Minibinder variants against a Bacillota 5' nucleotidase

An arginine on one of the target's helices reaches over to the binder's backbone, close to where the two proteins pair their strands. The target is the Bacillota 5' nucleotidase, deoxy (pyrimidine), cytosolic type C protein, and its partner is a 64-residue minibinder. Every structure and every effect of a mutation described here comes from computer prediction, not measurement.

Target sequence: MNKIFIDFDCTISDSVKTYCNVYNLLYKEQDGFIKANHSKVNRYDLKDQCNLVEHQEDIFSSGEFFKHLEFMPYAKEVIERLGSKYELAICSIGTLDNISLKAKWIRANLSFINNVILISNIVKSQGIKTDKSIVNMEDSIFIDDHSENLLSSNAKLKICFGKEYEWNKNWTGQRCLDWREVEKLLL

Starting binder: MRVDLPESGKIVMVFIIPKSELEKLKSRIKVKFKEKTQYGKQDGRDIAIRTLFTDDPPKILGIR

Predicted starting complex, target first:
């Protein structure tokens, strides 16, 4: 295996933390505001912590989100070292606005990565399912925080990244809680 | 069923849409990029998978 496909949100980037911080910044003056605590997030629907946001894409697909977006701890350092041993590809799903901004962020912060694969449904109202099963990951390693992306993929080695959330707690295969564990497993 | 994506150092944007919407997509994204379209089905519906290969990803495309 000489290629690694890597998820972006909550794997490379600290997207839950950033979302909650941007929510606290943008919504603090609104009636009914309660400060979000990113450590208490468990469900995919972030409305439990960020209850004033009508649609999650109001933050995830905003310039403000990407202005504040940070790496997961040690992510850039470990990924740079992985790039010396493996061909790297980022594989991420988002709205059209999200993937456009995400592409710019990746080029500014991760310019050494060989391939960036950004998947979107343009016409969400048409009920088209968008997932990562469209990408051929044959004979490759796949690192993703979401169990459904890992299960639907044809990757040879599947690694669930990060702490348990509702969307990945049922994963029973290989898990790495942080980039240090990824480093120990693959380097 | 699966798309083989190039190993080049390019950004690859993949759009999964109903086949009937393909021409609307083409008119909104003016083509100056290398592109490829594949056809398939999802839950019995005809779909198109349009792939754009670029070093200079477009700005926010805006779907209204």
């Amino acid at each position: 295996m000489n290629k690694i496909f890597i998820d972006f949100d909550c794997t490379i980037s600290d997207s839950v933390k950033t979302y909650c911080n941007v929510y606290n910044l943008l919504y603090k003056e609104q009636d009914g505001f309660i400060k979000a605590n990113h450590s208490k997030v468990n469900r995919y629907d972030l409305k439990d912590q960020c209850n004033l946001v009508e649609h999650q894409e109001d933050i995830f697909s905003s310039g403000e989100f990407f202005k504040h977006l940070e790496f997961m701890p040690y992510a850039k350092e470990v990924i740079e070292r992985l790039g010396s041993k493996y061909e790297l590809a980022i594989c991420s799903i988002g709205t059209l606005d999200n993937i456009s901004l995400k592409a710019k962020w990746i080029r500014a912060n991760l310019s050494f990565i060989n391939n960036v694969i950004l998947i979107s449904n343009i016409v969400k109202s048409q009920g088209i399912k968008t997932d990562k099963s469209i990408v051929n990951m044959e004979d490759s390693i796949f690192i993703d925080d979401h169990s459904e992306n890992l299960l639907s993929s044809n990757a040879k080695l599947k690694i669930c990244f990060g702490k348990e959330y509702e969307w990945n707690k049922n994963w029973t295969g290989q898990r790495c809680l942080d980039w240090r564990e990824v480093e120990k497993l693959l380097l | 069923m699966r798309v083989d994506l190039p190993e080049s150092g390019k950004i690859v944007m993949v759009f999964i849409i109903p086949k009937s919407e393909l021409e609307k997509l083409k008119s909104r994204i003016k083509v100056k990029f290398k592109e490829k379209t594949q056809y398939g089905k999802q839950d019995g519906r005809d779909i198109a998978i349009r792939t754009l290969f670029t070093d200079d990803p477009p700005k926010i495309l805006g779907i209204r």

Each round mutates the parent sequence, meaning the best binder so far.

1. What happens to binding in the D4N variant? The binder's loop residue D4 hydrogen-bonds to target N136. Predicted binding stays put, and the parent sequence stands. Asparagine makes the same bond, so the charge seems unnecessary.

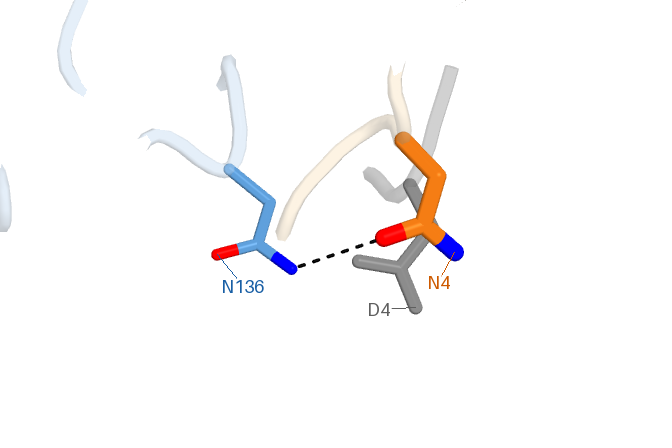
D4N beside target N136, with the old side chain gray, the new one orange and the target residue blue. Throughout, dashed lines are the polar contacts of just the one model drawn; a bond that most other predictions lack is treated as absent in the text.

2. Is I63V a gain-of-affinity mutation? I63, in the binder's tail, rests against target L96 and I122. No, predicted affinity is unchanged, so I63 stays. Valine keeps target L96 and exchanges I122 for D97, apparently an even trade.

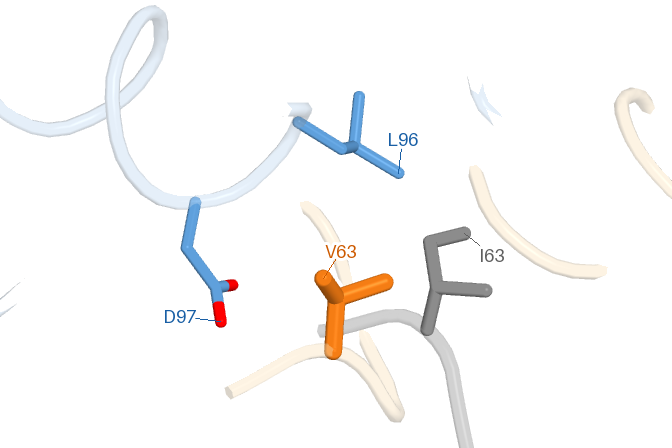
I63V with target L96 and D97, the old binder overlaid on the new pose.

3. Does G9T improve, impair or maintain binding? The backbone of this loop glycine hydrogen-bonds to target R107 and N114. It is predicted to maintain binding, and G9 remains. Threonine loses both bonds and only grazes target N114 and N115, but new packing of binder M13 against target L118 may compensate.

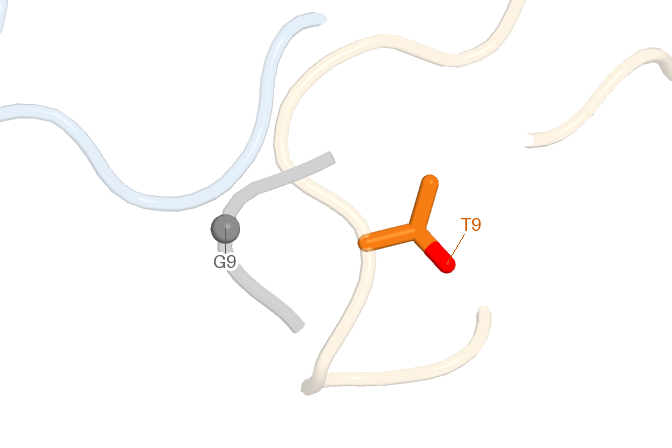
G9T, with the old binder overlaid on the new pose.

4. What happens to binding with D4A? The aspartate's partner is again target N136. Binding is expected to hold steady, and the mutation is left behind. Alanine has no lasting target contact, and binder V3 also loses its backbone bond to N136, suggesting that this edge contributes little.

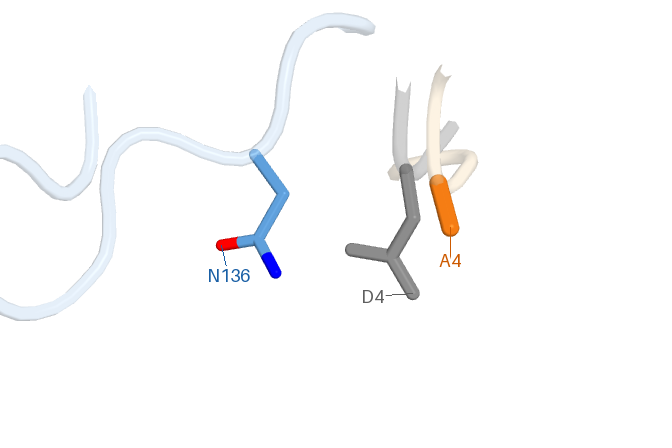
D4A beside target N136.

5. Does I60S raise affinity? I60, on the binder's second helix, leans on target D97. No, computed affinity is about the same, so the parent sequence stands. Serine merely brushes target D97 and S100, which implies that isoleucine's packing is worth little here.

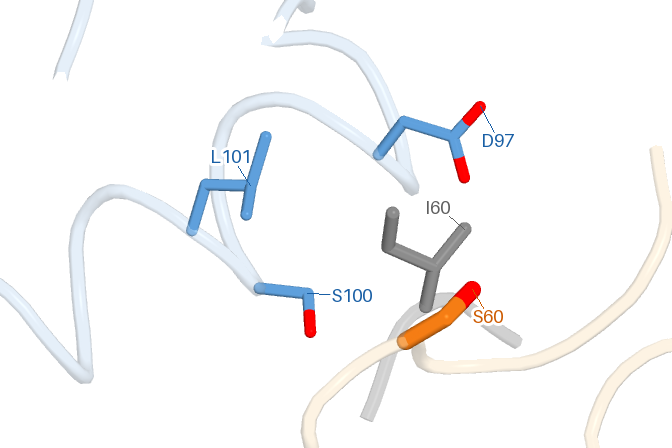
I60S with target D97, S100 and L101.

6. Would K10E improve, impair or maintain binding? K10, on the binder's first strand, lightly touches target R107, N114, N115 and V116. It improves predicted binding and joins the parent sequence. Glutamate only skims the last three, while binder P6 and M13 gain packing on target I117 and L118, respectively. Removing a positive charge near R107 may ease repulsion.

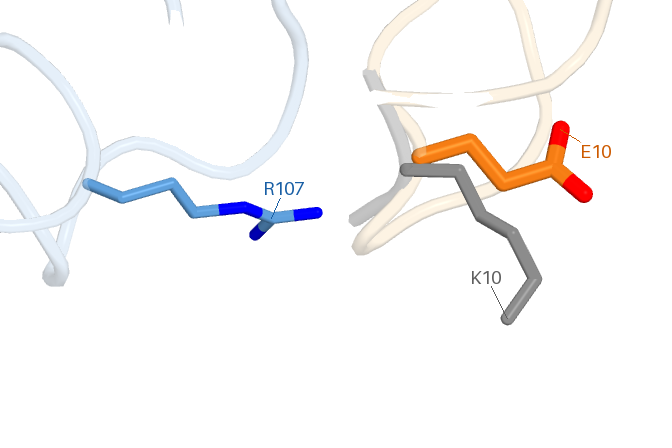
K10E beside target R107.

7. What happens to binding in the P58D variant? P58, in the second helix, has no stable contact with the target. Predicted binding goes up, and the mutation is carried forward. Aspartate forms a salt bridge with target K104, the likely reason. Binder P57 also gains contact with target R107, and binder I60 with target S100, while the binder's P6 and I11 lose some packing.

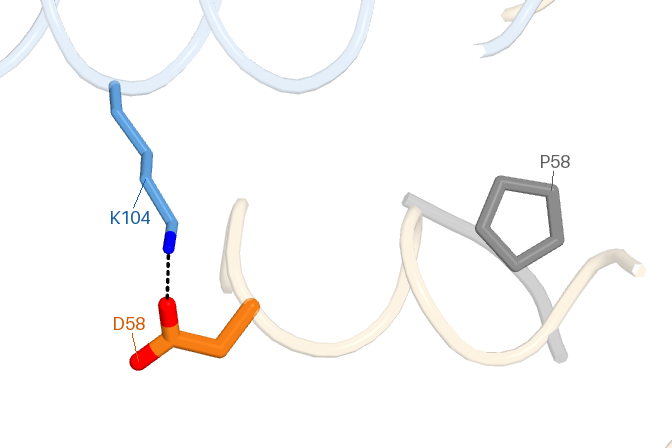
P58D with target K104, the old binder overlaid on the new pose.

8. Is D58Y a gain-of-affinity mutation? D58 holds the salt bridge to target K104. No, it reduces predicted affinity, so D58 stays. Tyrosine finds no steady partner, and losing the charge pair probably outweighs a new contact between binder F15 and target I99.

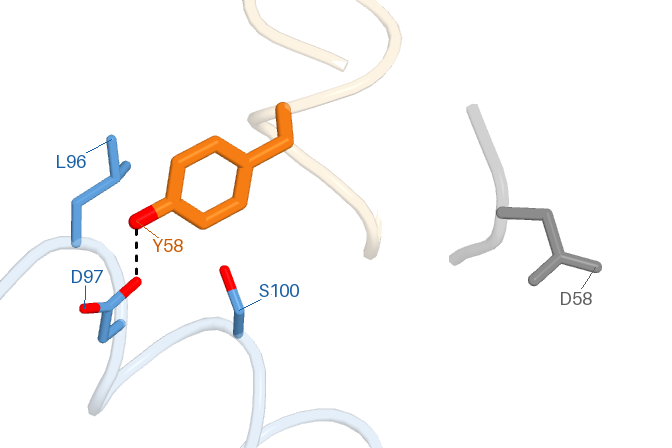
D58Y with target L96, D97 and S100, the old binder overlaid on the new pose.

9. Does V3T improve, impair or maintain binding? V3, in the opening loop, forms backbone hydrogen bonds with target I134 and N136. Modelled binding is maintained, and V3 remains. Threonine preserves both bonds and lies against I134. Because the bonds use the main chain, a similarly shaped side chain can presumably serve equally well.

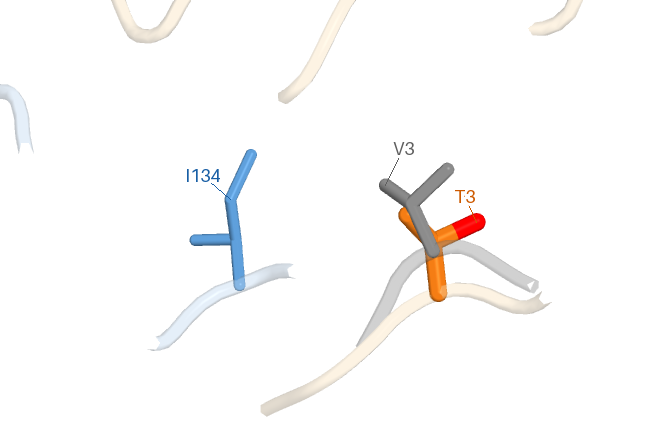
V3T beside target I134.

10. What happens to binding with V12A? V12, on the first strand, pairs its backbone with target V116 and L118 and presses against I117. Binding is predicted to rise, and A12 enters the parent sequence. Alanine keeps the pairing but gives up target I117, which binder P6 now touches. Binder G9 gains a backbone bond to target N114, and binder I11 meets target V116. The smaller side chain may let its neighbours settle closer.

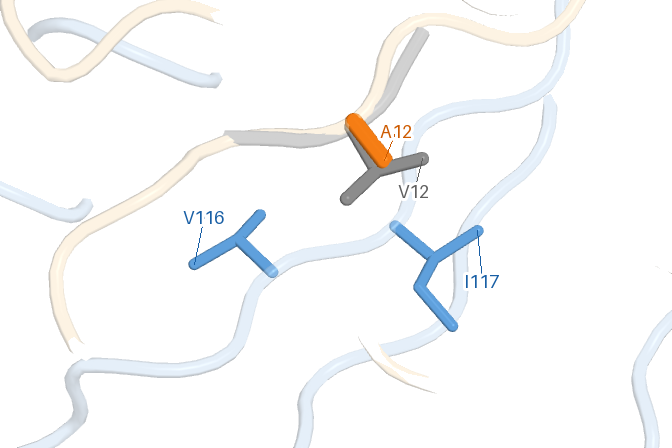
V12A with target V116 and I117.

11. Does E10Q increase affinity? E10 makes only glancing contact with target R107, N114, N115 and V116. No, predicted affinity is unchanged, and E10 is retained. Neutral glutamate brushes the same residues, suggesting that K10E owes more to removing lysine than to adding a negative charge.

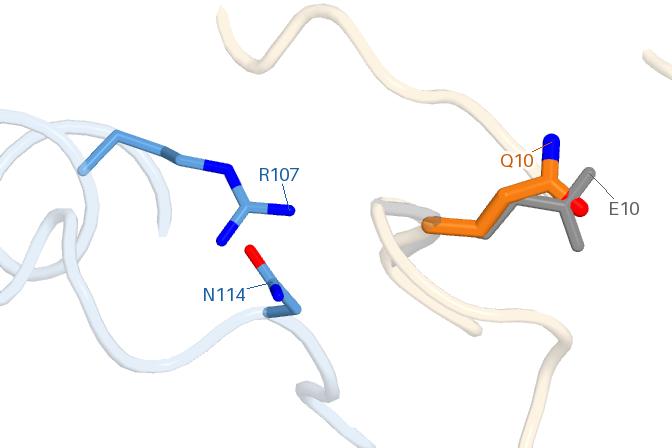
E10Q with target R107 and N114.

12. Would V3I improve, impair or maintain binding? V3 is held to target I134 and N136 through its backbone. It is expected to maintain binding, so the parent sequence stands. Isoleucine keeps those bonds and adds packing on target I134 and V135 without evident benefit, again pointing to a mainly backbone role.

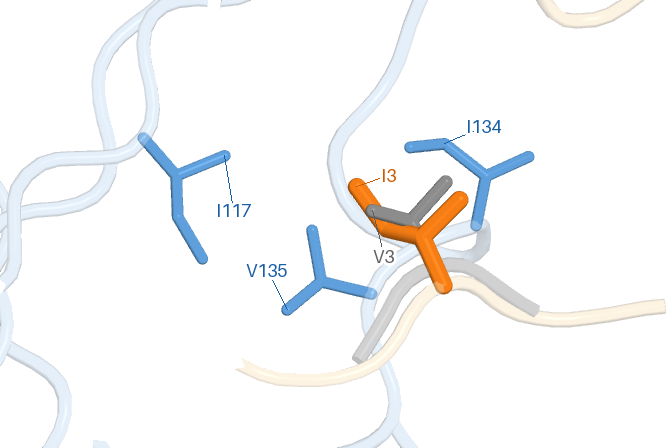
V3I with target I117, I134 and V135.

13. What happens to binding in the I60F variant? In the current parent sequence, I60 sits against target S100. Computed binding goes up, and F60 is adopted. Phenylalanine spans target S100 and A103, and binder M13 gains contact with target I99, although binder R64 loses a salt bridge to target D97. A broad ring plausibly covers the two small helix residues better than isoleucine or serine can.

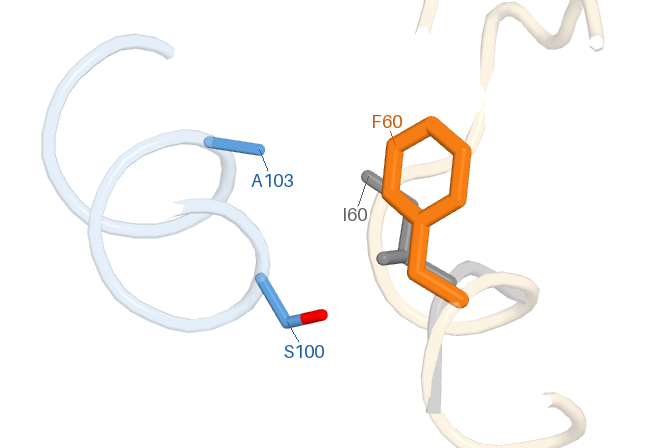
I60F with target S100 and A103.

14. Is K19R a gain-of-affinity mutation? K19, on the binder's first helix, makes no persistent target contact. No, modelled affinity stays level, and K19 remains. Arginine carries the same charge and also finds no partner, which probably explains the tie.

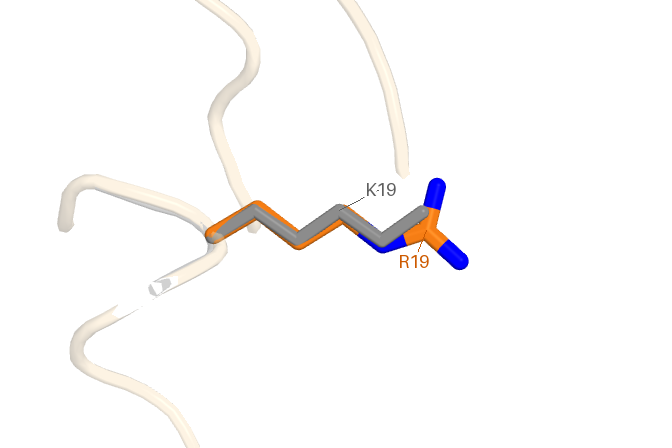
K19R on the binder.

15. Does R45Q improve, impair or maintain binding? R45, on the third strand, hydrogen-bonds to the backbone of target Q126 and lies against I128. Predicted binding is maintained, so R45 stays. Glutamine loses the bond and scarcely reaches I128, but binder I49 gains packing on target I134, perhaps offsetting the loss.

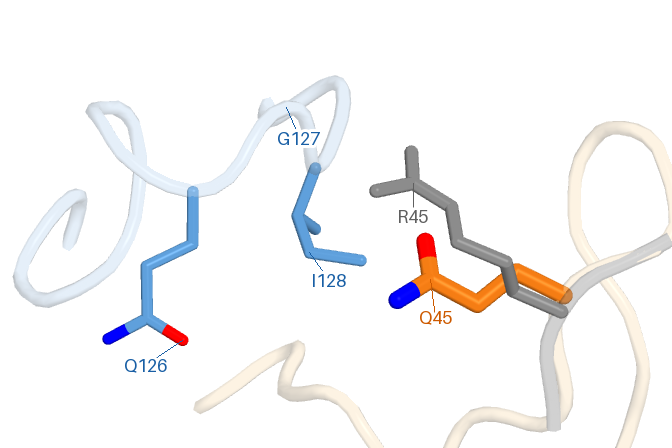
R45Q with target Q126, G127 and I128.

The best design overall is K10E/V12A/P58D/I60F, from round 13. It ranks far above the start, and its interface is predicted with confidence.

Final binder: MRVDLPESGEIAMVFIIPKSELEKLKSRIKVKFKEKTQYGKQDGRDIAIRTLFTDDPDKFLGIR

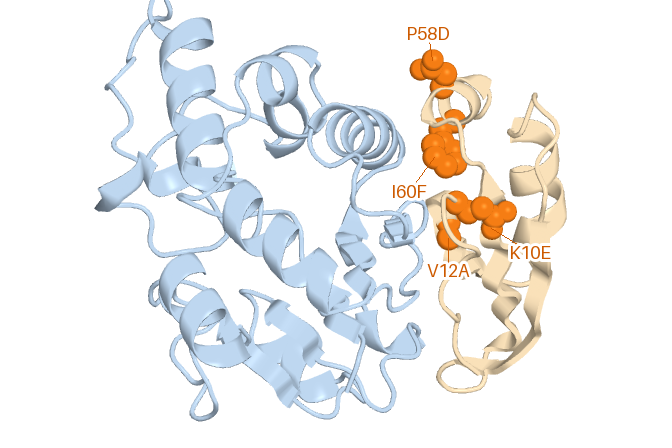
The whole final complex, with the target pale blue, the binder pale orange and the K10E/V12A/P58D/I60F side chains as orange spheres.

What does this target want from a binder? The predictions favor a strand whose backbone, at positions 12 and 14, pairs with target V116, L118 and S120. Around it, the binder's hydrophobic I11, M13, F15 and I16 cover target residues including L96, I99, L118, I128 and I134, though no round tests these four positions.

The predictions also favor a small side chain at binder position 12, an acidic one at 58 facing target K104, and an aromatic ring at 60 over target S100 and A103. Glutamate and glutamine both suit position 10. Binder positions 3, 4, 9, 19, 45 and 63 tolerate the mutations tried without gaining from them. The choices to avoid appear to be lysine at 10 near target R107, valine's extra bulk at 12, and a residue at 58 that gives up the salt bridge.